The starting design is an 83-residue minibinder with an acidic N-terminal stretch and two helices, and it has no reliably predicted way of sitting on its target, the epoxide hydrolase EphG from Actinomycetes. Every structure and effect described here is computed, with designs judged at their predicted interface, and none is measured.

Target: MADQISAAVQSPTGTVESFLGALQDQDFQIAENSLAQSLVYQNVGLPTIYGRNRAMKLFRSMEGRMGFEVKIHRIAADGASVLTERTDALTVGPLRLQFWVCGVFEVHDGRITLWRDYFDFFDMFKATVRGLVGVVVPSVRAKL

Starting binder: HDDDDDGDDEKQDKEDDEFVKKYIYTPAFIFITFNYIHFLTIASALIASGLISDSLKSLLRKLMPLADIIFLIAAEIYIKNVN

The predicted pose of the binder on its target:
Amino acid sequence: MADQISAAVQSPTGTVESFLGALQDQDFQIAENSLAQSLVYQNVGLPTIYGRNRAMKLFRSMEGRMGFEVKIHRIAADGASVLTERTDALTVGPLRLQFWVCGVFEVHDGRITLWRDYFDFFDMFKATVRGLVGVVVPSVRAKL
Amino acid sequence: HDDDDDGDDEKQDKEDDEFVKKYIYTPAFIFITFNYIHFLTIASALIASGLISDSLKSLLRKLMPLADIIFLIAAEIYIKNVN
């Protein structure tokens, strides 16, 4: 009802910020409503996920098992394309993996049609080492 | 989302479940294995080197079997969820 009316108004950057916030809050209804049915979801280096339903199945599978946190350092749009510089964190119990991400989104008709994230392999290695040490030495855990 | 075509929906849902499991667990296991191998290699080299204190050698020797246990648990989780 009110969500349908509100969704028609957001800017491309607003749509991306709302979507990432919804994933962090595990508001999967809001997250799903931000995505186009035709979504292409890419983590560079991994297989491409085609379609909103498969992507949402992945995101919903994390509920109760894994947390997601995001801090957006920079966000800018050029037409339908939105670029973000972020720090993301994945948490599983005491394990916290925090790493740099640059992401590209495309937003059409108020819905995300592309989400592609780029990661650095060495940064991921350092994040893994820090995460593992942080399991036994909590003061070492990264913070956003 | 109740579709009446049970056969096609059930097959697609199982394929999606298997895809999601592989998408999560395979890269995680590869990274865990990579880190495990490198830890054992570096720790063994440091212990053999004579460049580190006896207390650090003792710590590394205690951490190596812990790393073995963590790797075995990760392998069991991977096999259970991907196979």
């Amino acid at each position: 009802m009110a969500d349908q009316i509100s969704a028609a108004v957001q800017s491309p950057t607003g749509t991306v910020e709302s979507f990432l916030g919804a994933l962090q809050d595990q508001d999967f209804q809001i997250a799903e409503n931000s995505l186009a049915q035709s979504l292409v979801y890419q983590n560079v280096g991994l297989p491409t996920i085609y379609g909103r339903n498969r992507a949402m199945k992945l995101f919903r599978s994390m509920e109760g098992r894994m947390g997601f946190e995001v801090k957006i350092h920079r966000i800018a749009a050029d037409g339908a394309s939105v670029l973000t510089e972020r720090t993301d964190a994945l948490t599983v119990g005491p394990l916290r993996l925090q790493f740099w991400v640059c992401g590209v989104f495309e937003v059409h008709d108020g819905r995300i049609t592309l989400w592609r994230d780029y990661f650095d392999f060495f940064d991921m290695f350092k994040a893994t080492v820090r995460g593992l040490v942080g399991v036994v030495v909590p003061s070492v855990r990264a913070k956003l | 989302h109740d579709d009446d075509d049970d056969g096609d929906d059930e097959k697609q849902d199982k394929e999606d479940d298997e895809f999601v499991k592989k998408y999560i667990y395979t890269p995680a296991f590869i990274f865990i294995t990579f880190n495990y191998i490198h830890f054992l290699t570096i720790a063994s080299a440091l212990i053999a080197s004579g460049l580190i204190s006896d207390s650090l050698k003792s710590l590394l020797r205690k951490l190596m079997p812990l790393a073995d246990i963590i790797f075995l648990i990760a392998a069991e989780i991977y096999i259970k969820n991907v196979n």

Each round mutates the best design so far, called the reference, and is compared with it. Mutations are always in the binder.

Problem. Round 1 makes F19E, V20T and F31I in the first helix, where none of the old residues has a known partner on the target. What follows from two more polar side chains and one smaller nonpolar one?

Solution. Computed binding goes down, and the start remains the reference. The variant's placement is also uncertain, so no contacts explain the loss. Removing nonpolar surface may matter, but the three mutations cannot be separated.

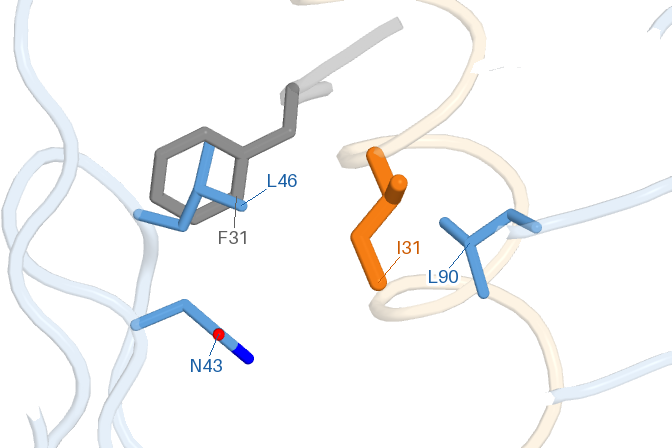
F31I near target N43, L46 and L90, with the old binder overlaid on the new pose, the old side chain gray, the new one orange and target residues blue. Each close-up shows one of several predicted models, with close polar atoms joined by dashes; the description keeps to bonds found in a majority of the models.

Problem. Round 2 combines Y23F and N35S in the first helix with E76K in the second, all at positions without established contacts. How does the binder respond to losing a hydroxyl, shortening a polar side chain and reversing a charge?

Solution. It is predicted to bind more weakly, and the mutations are dropped. With the binding mode still unresolved, none of them can be singled out.

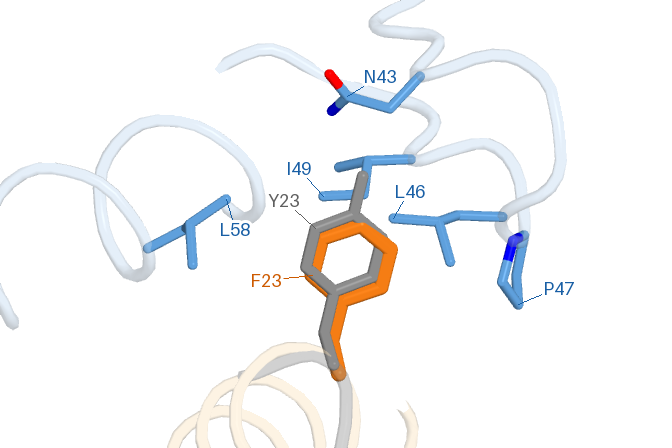
Y23F with target N43, L46, P47, I49 and L58.

Problem. Round 3 tries F19M alone, exchanging a ring with no assigned partner for a flexible nonpolar chain. Can methionine stand in for phenylalanine?

Solution. The mutation is predicted to be deleterious and is not kept. No trustworthy pose emerges, though the result may mean that position 19 prefers an aromatic ring to mere hydrophobicity.

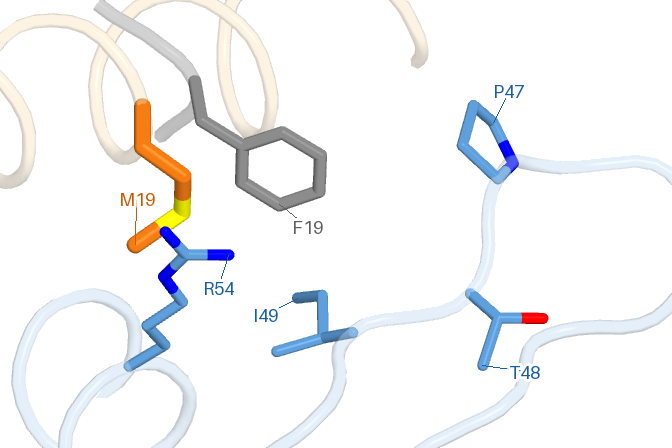
F19M with target P47, T48, I49 and R54.

Problem. Round 4 makes D16I in the first helix. The aspartate has no defined contact so far. What does trading its charge for a branched hydrocarbon do?

Solution. Computed binding falls, so D16 stays. The negative charge may be useful here, but an uncertain pose cannot show why.

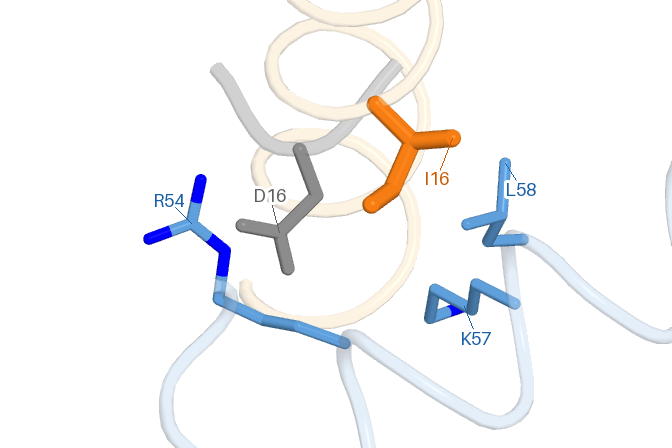
D16I with target R54, K57 and L58.

Problem. Round 5 introduces Y23P, at a tyrosine whose partners are likewise undetermined. How does proline fare here?

Solution. The variant is predicted to bind more weakly and is set aside, again without a dependable placement. Proline removes the ring and cannot donate a helical backbone hydrogen bond, and either could be the cost.

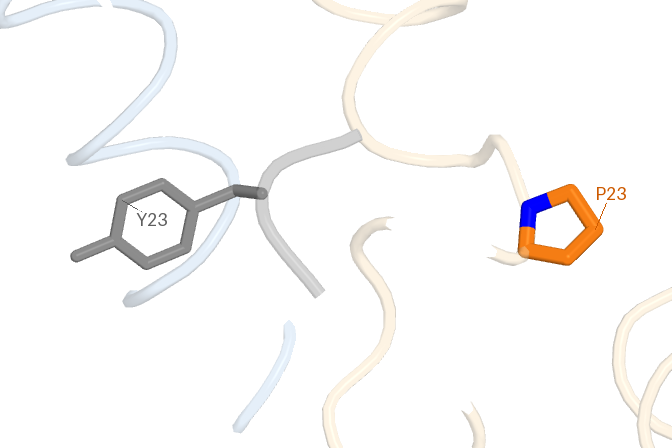
Y23P, with the old binder overlaid on the new pose and no target residue near enough to draw.

Problem. Round 6 makes E15Q, neutralizing a first-helix glutamate with no known partner while preserving its size. Does that charge matter?

Solution. The mutation is predicted to be neutral, and the reference stands. The binder still finds no definite site, so this is only weak evidence that the charge is dispensable.

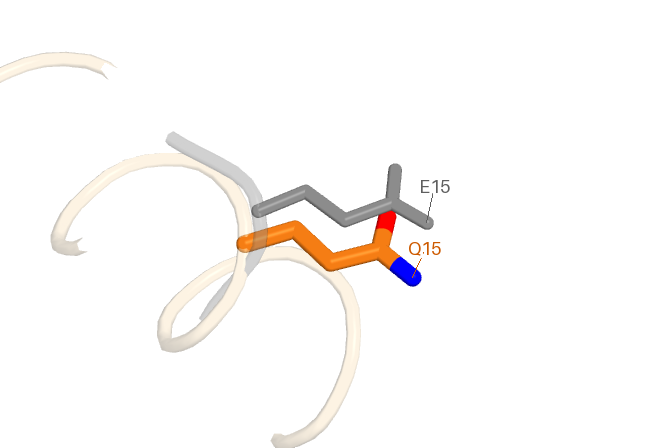
E15Q, with no target residue close enough to show.

Problem. Round 7 pairs D17E with Y23F, lengthening an acid and removing a hydroxyl at two positions that lack assigned contacts. What do these conservative mutations do together?

Solution. Computed binding is about the same, and neither is adopted. The pose remains unsettled, so their tolerance here says little about a well-formed interface.

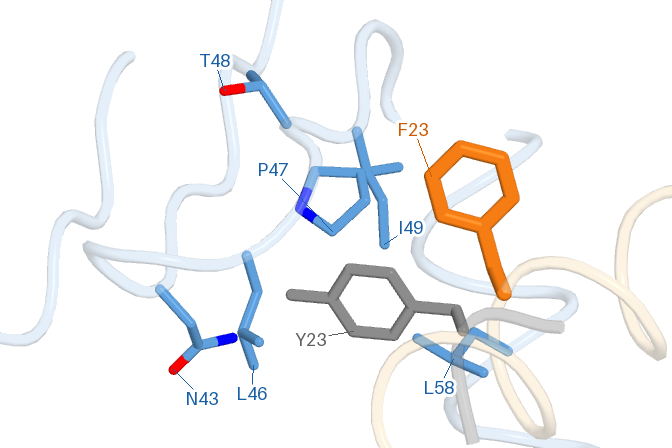
Y23F with target N43, L46, P47, T48, I49 and L58.

Problem. Round 8 makes E15D, Y23K and I24W, none at a residue with a defined partner. What comes of a shorter acid, a positive charge in place of a ring, and a bulkier neighbor?

Solution. The set is predicted to be deleterious and is discarded. Its position on the target is uncertain too. Both variants lacking a ring at 23 have now lost ground, although the accompanying mutations could be responsible here.

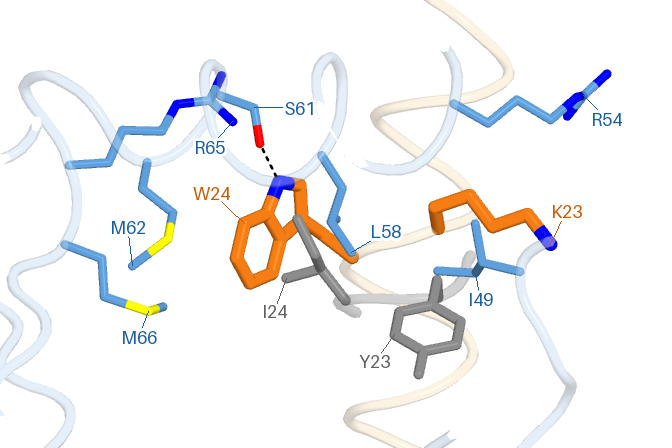
Y23K and I24W with target I49, R54, L58, S61, M62, R65 and M66.

Problem. Round 9 places two tyrosines far apart on the first helix, F19Y and H38Y. Neither old residue has an established contact. What is the effect?

Solution. Computed binding goes up sharply, and this variant becomes the reference. The binder now has a well-defined pose. Y19 hydrogen-bonds to the backbone of target loop residue T48 and rests against target R54. Y38 lies against F121, F122 and F125, an aromatic patch on a target helix.

Tyrosine at 19 keeps the ring that glutamate and methionine lacked and adds a hydroxyl, while at 38 it offers a larger, less polar face than histidine. The two plausibly anchor the helix at separate points, but the credit belongs to the pair.

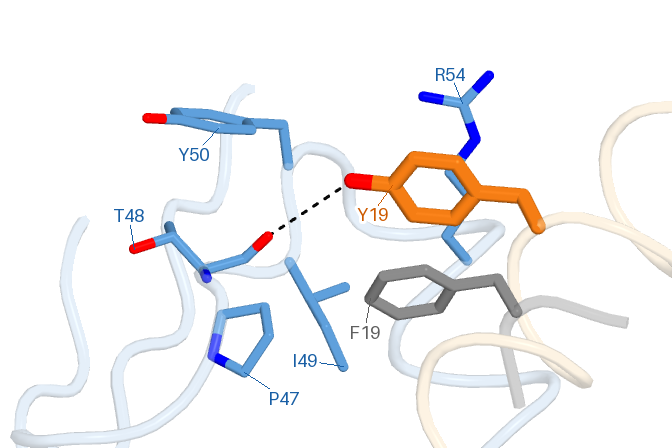
F19Y with target P47, T48, I49, Y50 and R54.

Problem. Round 10 makes F34N. Binder F34, one helical turn from Y38, touches target F121. Can a small amide take its place?

Solution. The variant is predicted to bind far more weakly, so F34 stays. The defined pose is lost as well. Asparagine probably cannot cover the nonpolar face of F121, and burying its amide without a partner would be costly.

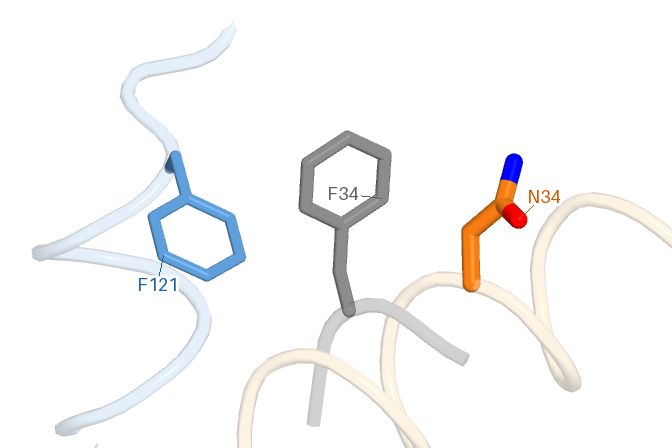
F34N with target F121.

Problem. Round 11 tries A74S in the second helix, where the alanine makes no consistent contact with the target. What does one added hydroxyl do?

Solution. Computed binding drops steeply, the placement becomes uncertain again, and the mutation is rejected. Interface contacts do not explain this. Serine favors helices less than alanine does and might disturb the binder's own fold.

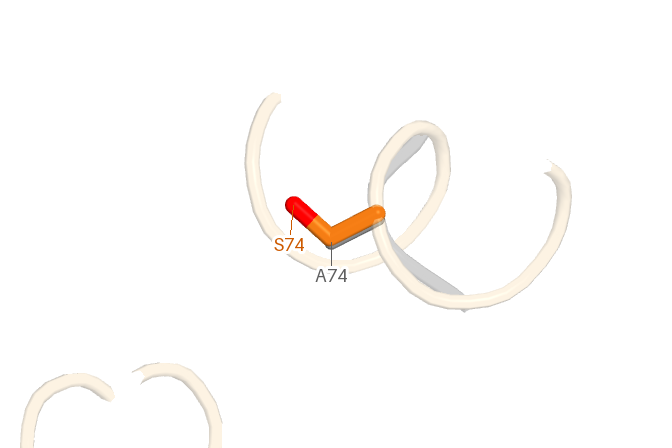
A74S, with the variant overlaid on the earlier design's pose and no target residue near enough to draw.

Problem. Round 12 combines D16N, D17E and Y23F. Binder D16 forms a salt bridge with target R54 and touches K57, D17 forms a salt bridge with K57, and Y23 lies against target P47 and I49. How do these near-equivalents fare?

Solution. They are predicted to be strongly deleterious and are not carried forward. The binder no longer holds a definite pose. D16N removes the charge that paired with R54, a plausible cause that also fits the loss with D16I. However, the longer acid at 17 might meet K57 poorly, and this round isolates nothing.

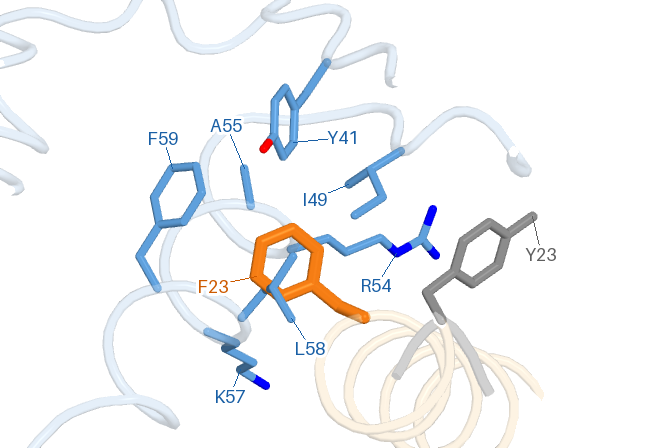
Y23F, with the variant overlaid on the earlier design's pose, alongside target Y41, I49, R54, A55, K57, L58 and F59.

Problem. Round 13 makes Y23F by itself, at the tyrosine touching target P47 and I49. What is its hydroxyl worth?

Solution. Computed binding is essentially unchanged, and Y23 is retained. F23 keeps both contacts and also reaches target T48, so the ring seems to do the work in this reference. That points to the mutations at 16 and 17, alone or in combination with Y23F, for the loss in round 12.

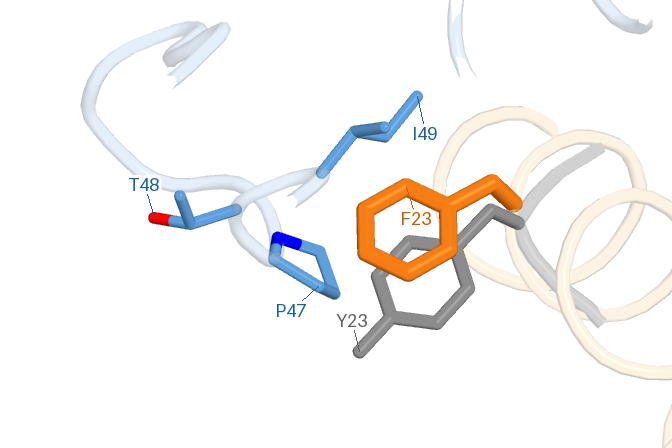
Y23F with target P47, T48 and I49.

Problem. Round 14 makes S44T, adding a methyl group to a first-helix residue that has no persistent contact with the target. What happens?

Solution. The variant is predicted to bind much more tightly and becomes the reference. T44 has no persistent target contact either, but binder Y23 gains a hydrogen bond to the backbone of target P47. The effect looks indirect, perhaps a change in the binder's internal packing that seats the helix better. The contacts do not establish a mechanism.

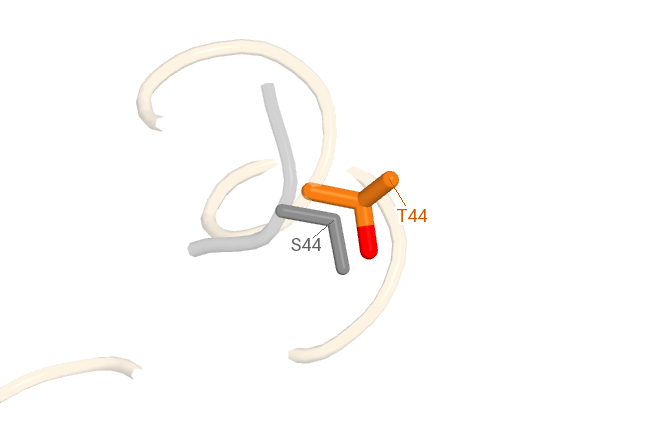
S44T, with no target residue close enough to show.

Problem. Round 15 makes P27S, F31I and R61L. Binder P27 touches target L46, F31 touches target M124 and T128, and R61, in the second helix, has no regular partner on the target. What is the net result?

Solution. The combination is predicted to be beneficial, and all three enter the reference. S27 still touches target L46, which I31 now contacts in place of M124 and T128, while L61 stays clear of the interface. Binder Y19 adds a contact with target I49, and Y23 trades its hydrogen bond to the P47 backbone for one to N43 on a target strand.

Removing a proline may let the helix settle against the target loop, with isoleucine suiting the aliphatic L46. No mutation is isolated, however, and F31I was also part of the losing set in round 1.

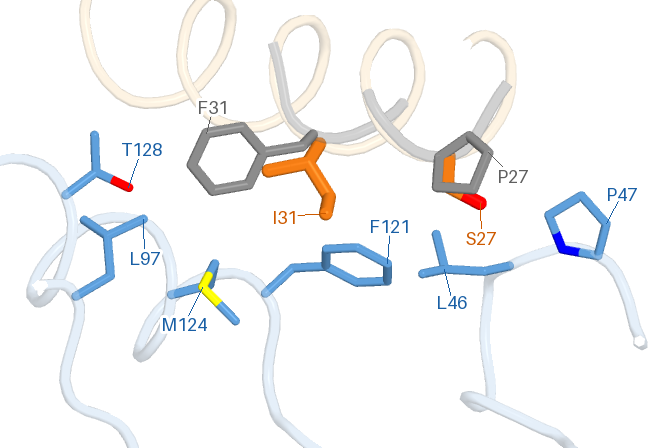
F31I and P27S with target L46, P47, L97, F121, M124 and T128.

Problem. Round 16 makes Y19F, N35T and Y38Q. Binder Y19 hydrogen-bonds to the target's T48 backbone and touches I49 and R54. N35 touches target F125 and T128 and hydrogen-bonds to the latter, while Y38 covers target F121, F122 and F125. How do the replacements compare?

Solution. Computed binding goes down, and the reference is kept. F19 retains only the R54 contact, and T35 only that with F125. Q38 touches F122 and F125 and gains hydrogen bonds to the backbone of F121 and F122. These apparently fail to repay two lost hydrogen bonds and the missing ring at 38, though the cost cannot be divided among the mutations.

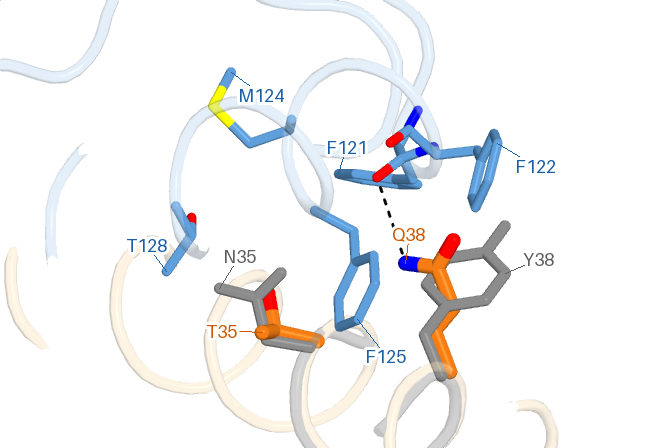
Y38Q and N35T with target F121, F122, M124, F125 and T128.

The best design is the one from round 15, carrying F19Y, P27S, F31I, H38Y, S44T and R61L. It has a confidently modelled interface and is predicted to bind far more tightly than the start.

Final binder: HDDDDDGDDEKQDKEDDEYVKKYIYTSAFIIITFNYIYFLTIATALIASGLISDSLKSLLLKLMPLADIIFLIAAEIYIKNVN

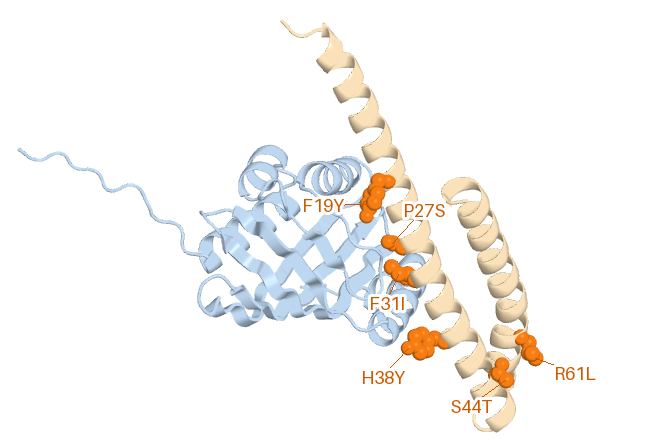
The final complex, with the target pale blue, the binder pale orange and side chains that differ from the start as orange spheres.

Against EphG, the predictions favor one long helix with three kinds of contact. At one end, they favor acids at binder positions 13, 16 and 17, with D16 pairing with target R54 and the other two with K57.

In the middle, they favor rings at 19 and 23, where tyrosines lie along the target loop and hydrogen-bond to the T48 backbone and to N43. The hydroxyl at 23 was dispensable before that bond formed. Binder V20 and I24 cover target L58, T26 meets P47, and S27, I30 and I31 gather around L46, although most of these were never tested singly.

At the other end, they favor large nonpolar or aromatic side chains: binder F34, Y38, F39 and I42 cover target F121, F122 and F125, with N35 hydrogen-bonding to T128 alongside.

The predictions disfavor a small polar residue at 34, an uncharged one at 16, and loss of the ring at 19 or 23. They also favor threonine over serine at 44 and alanine over serine at 74, so even positions away from the target should not be treated as free to change.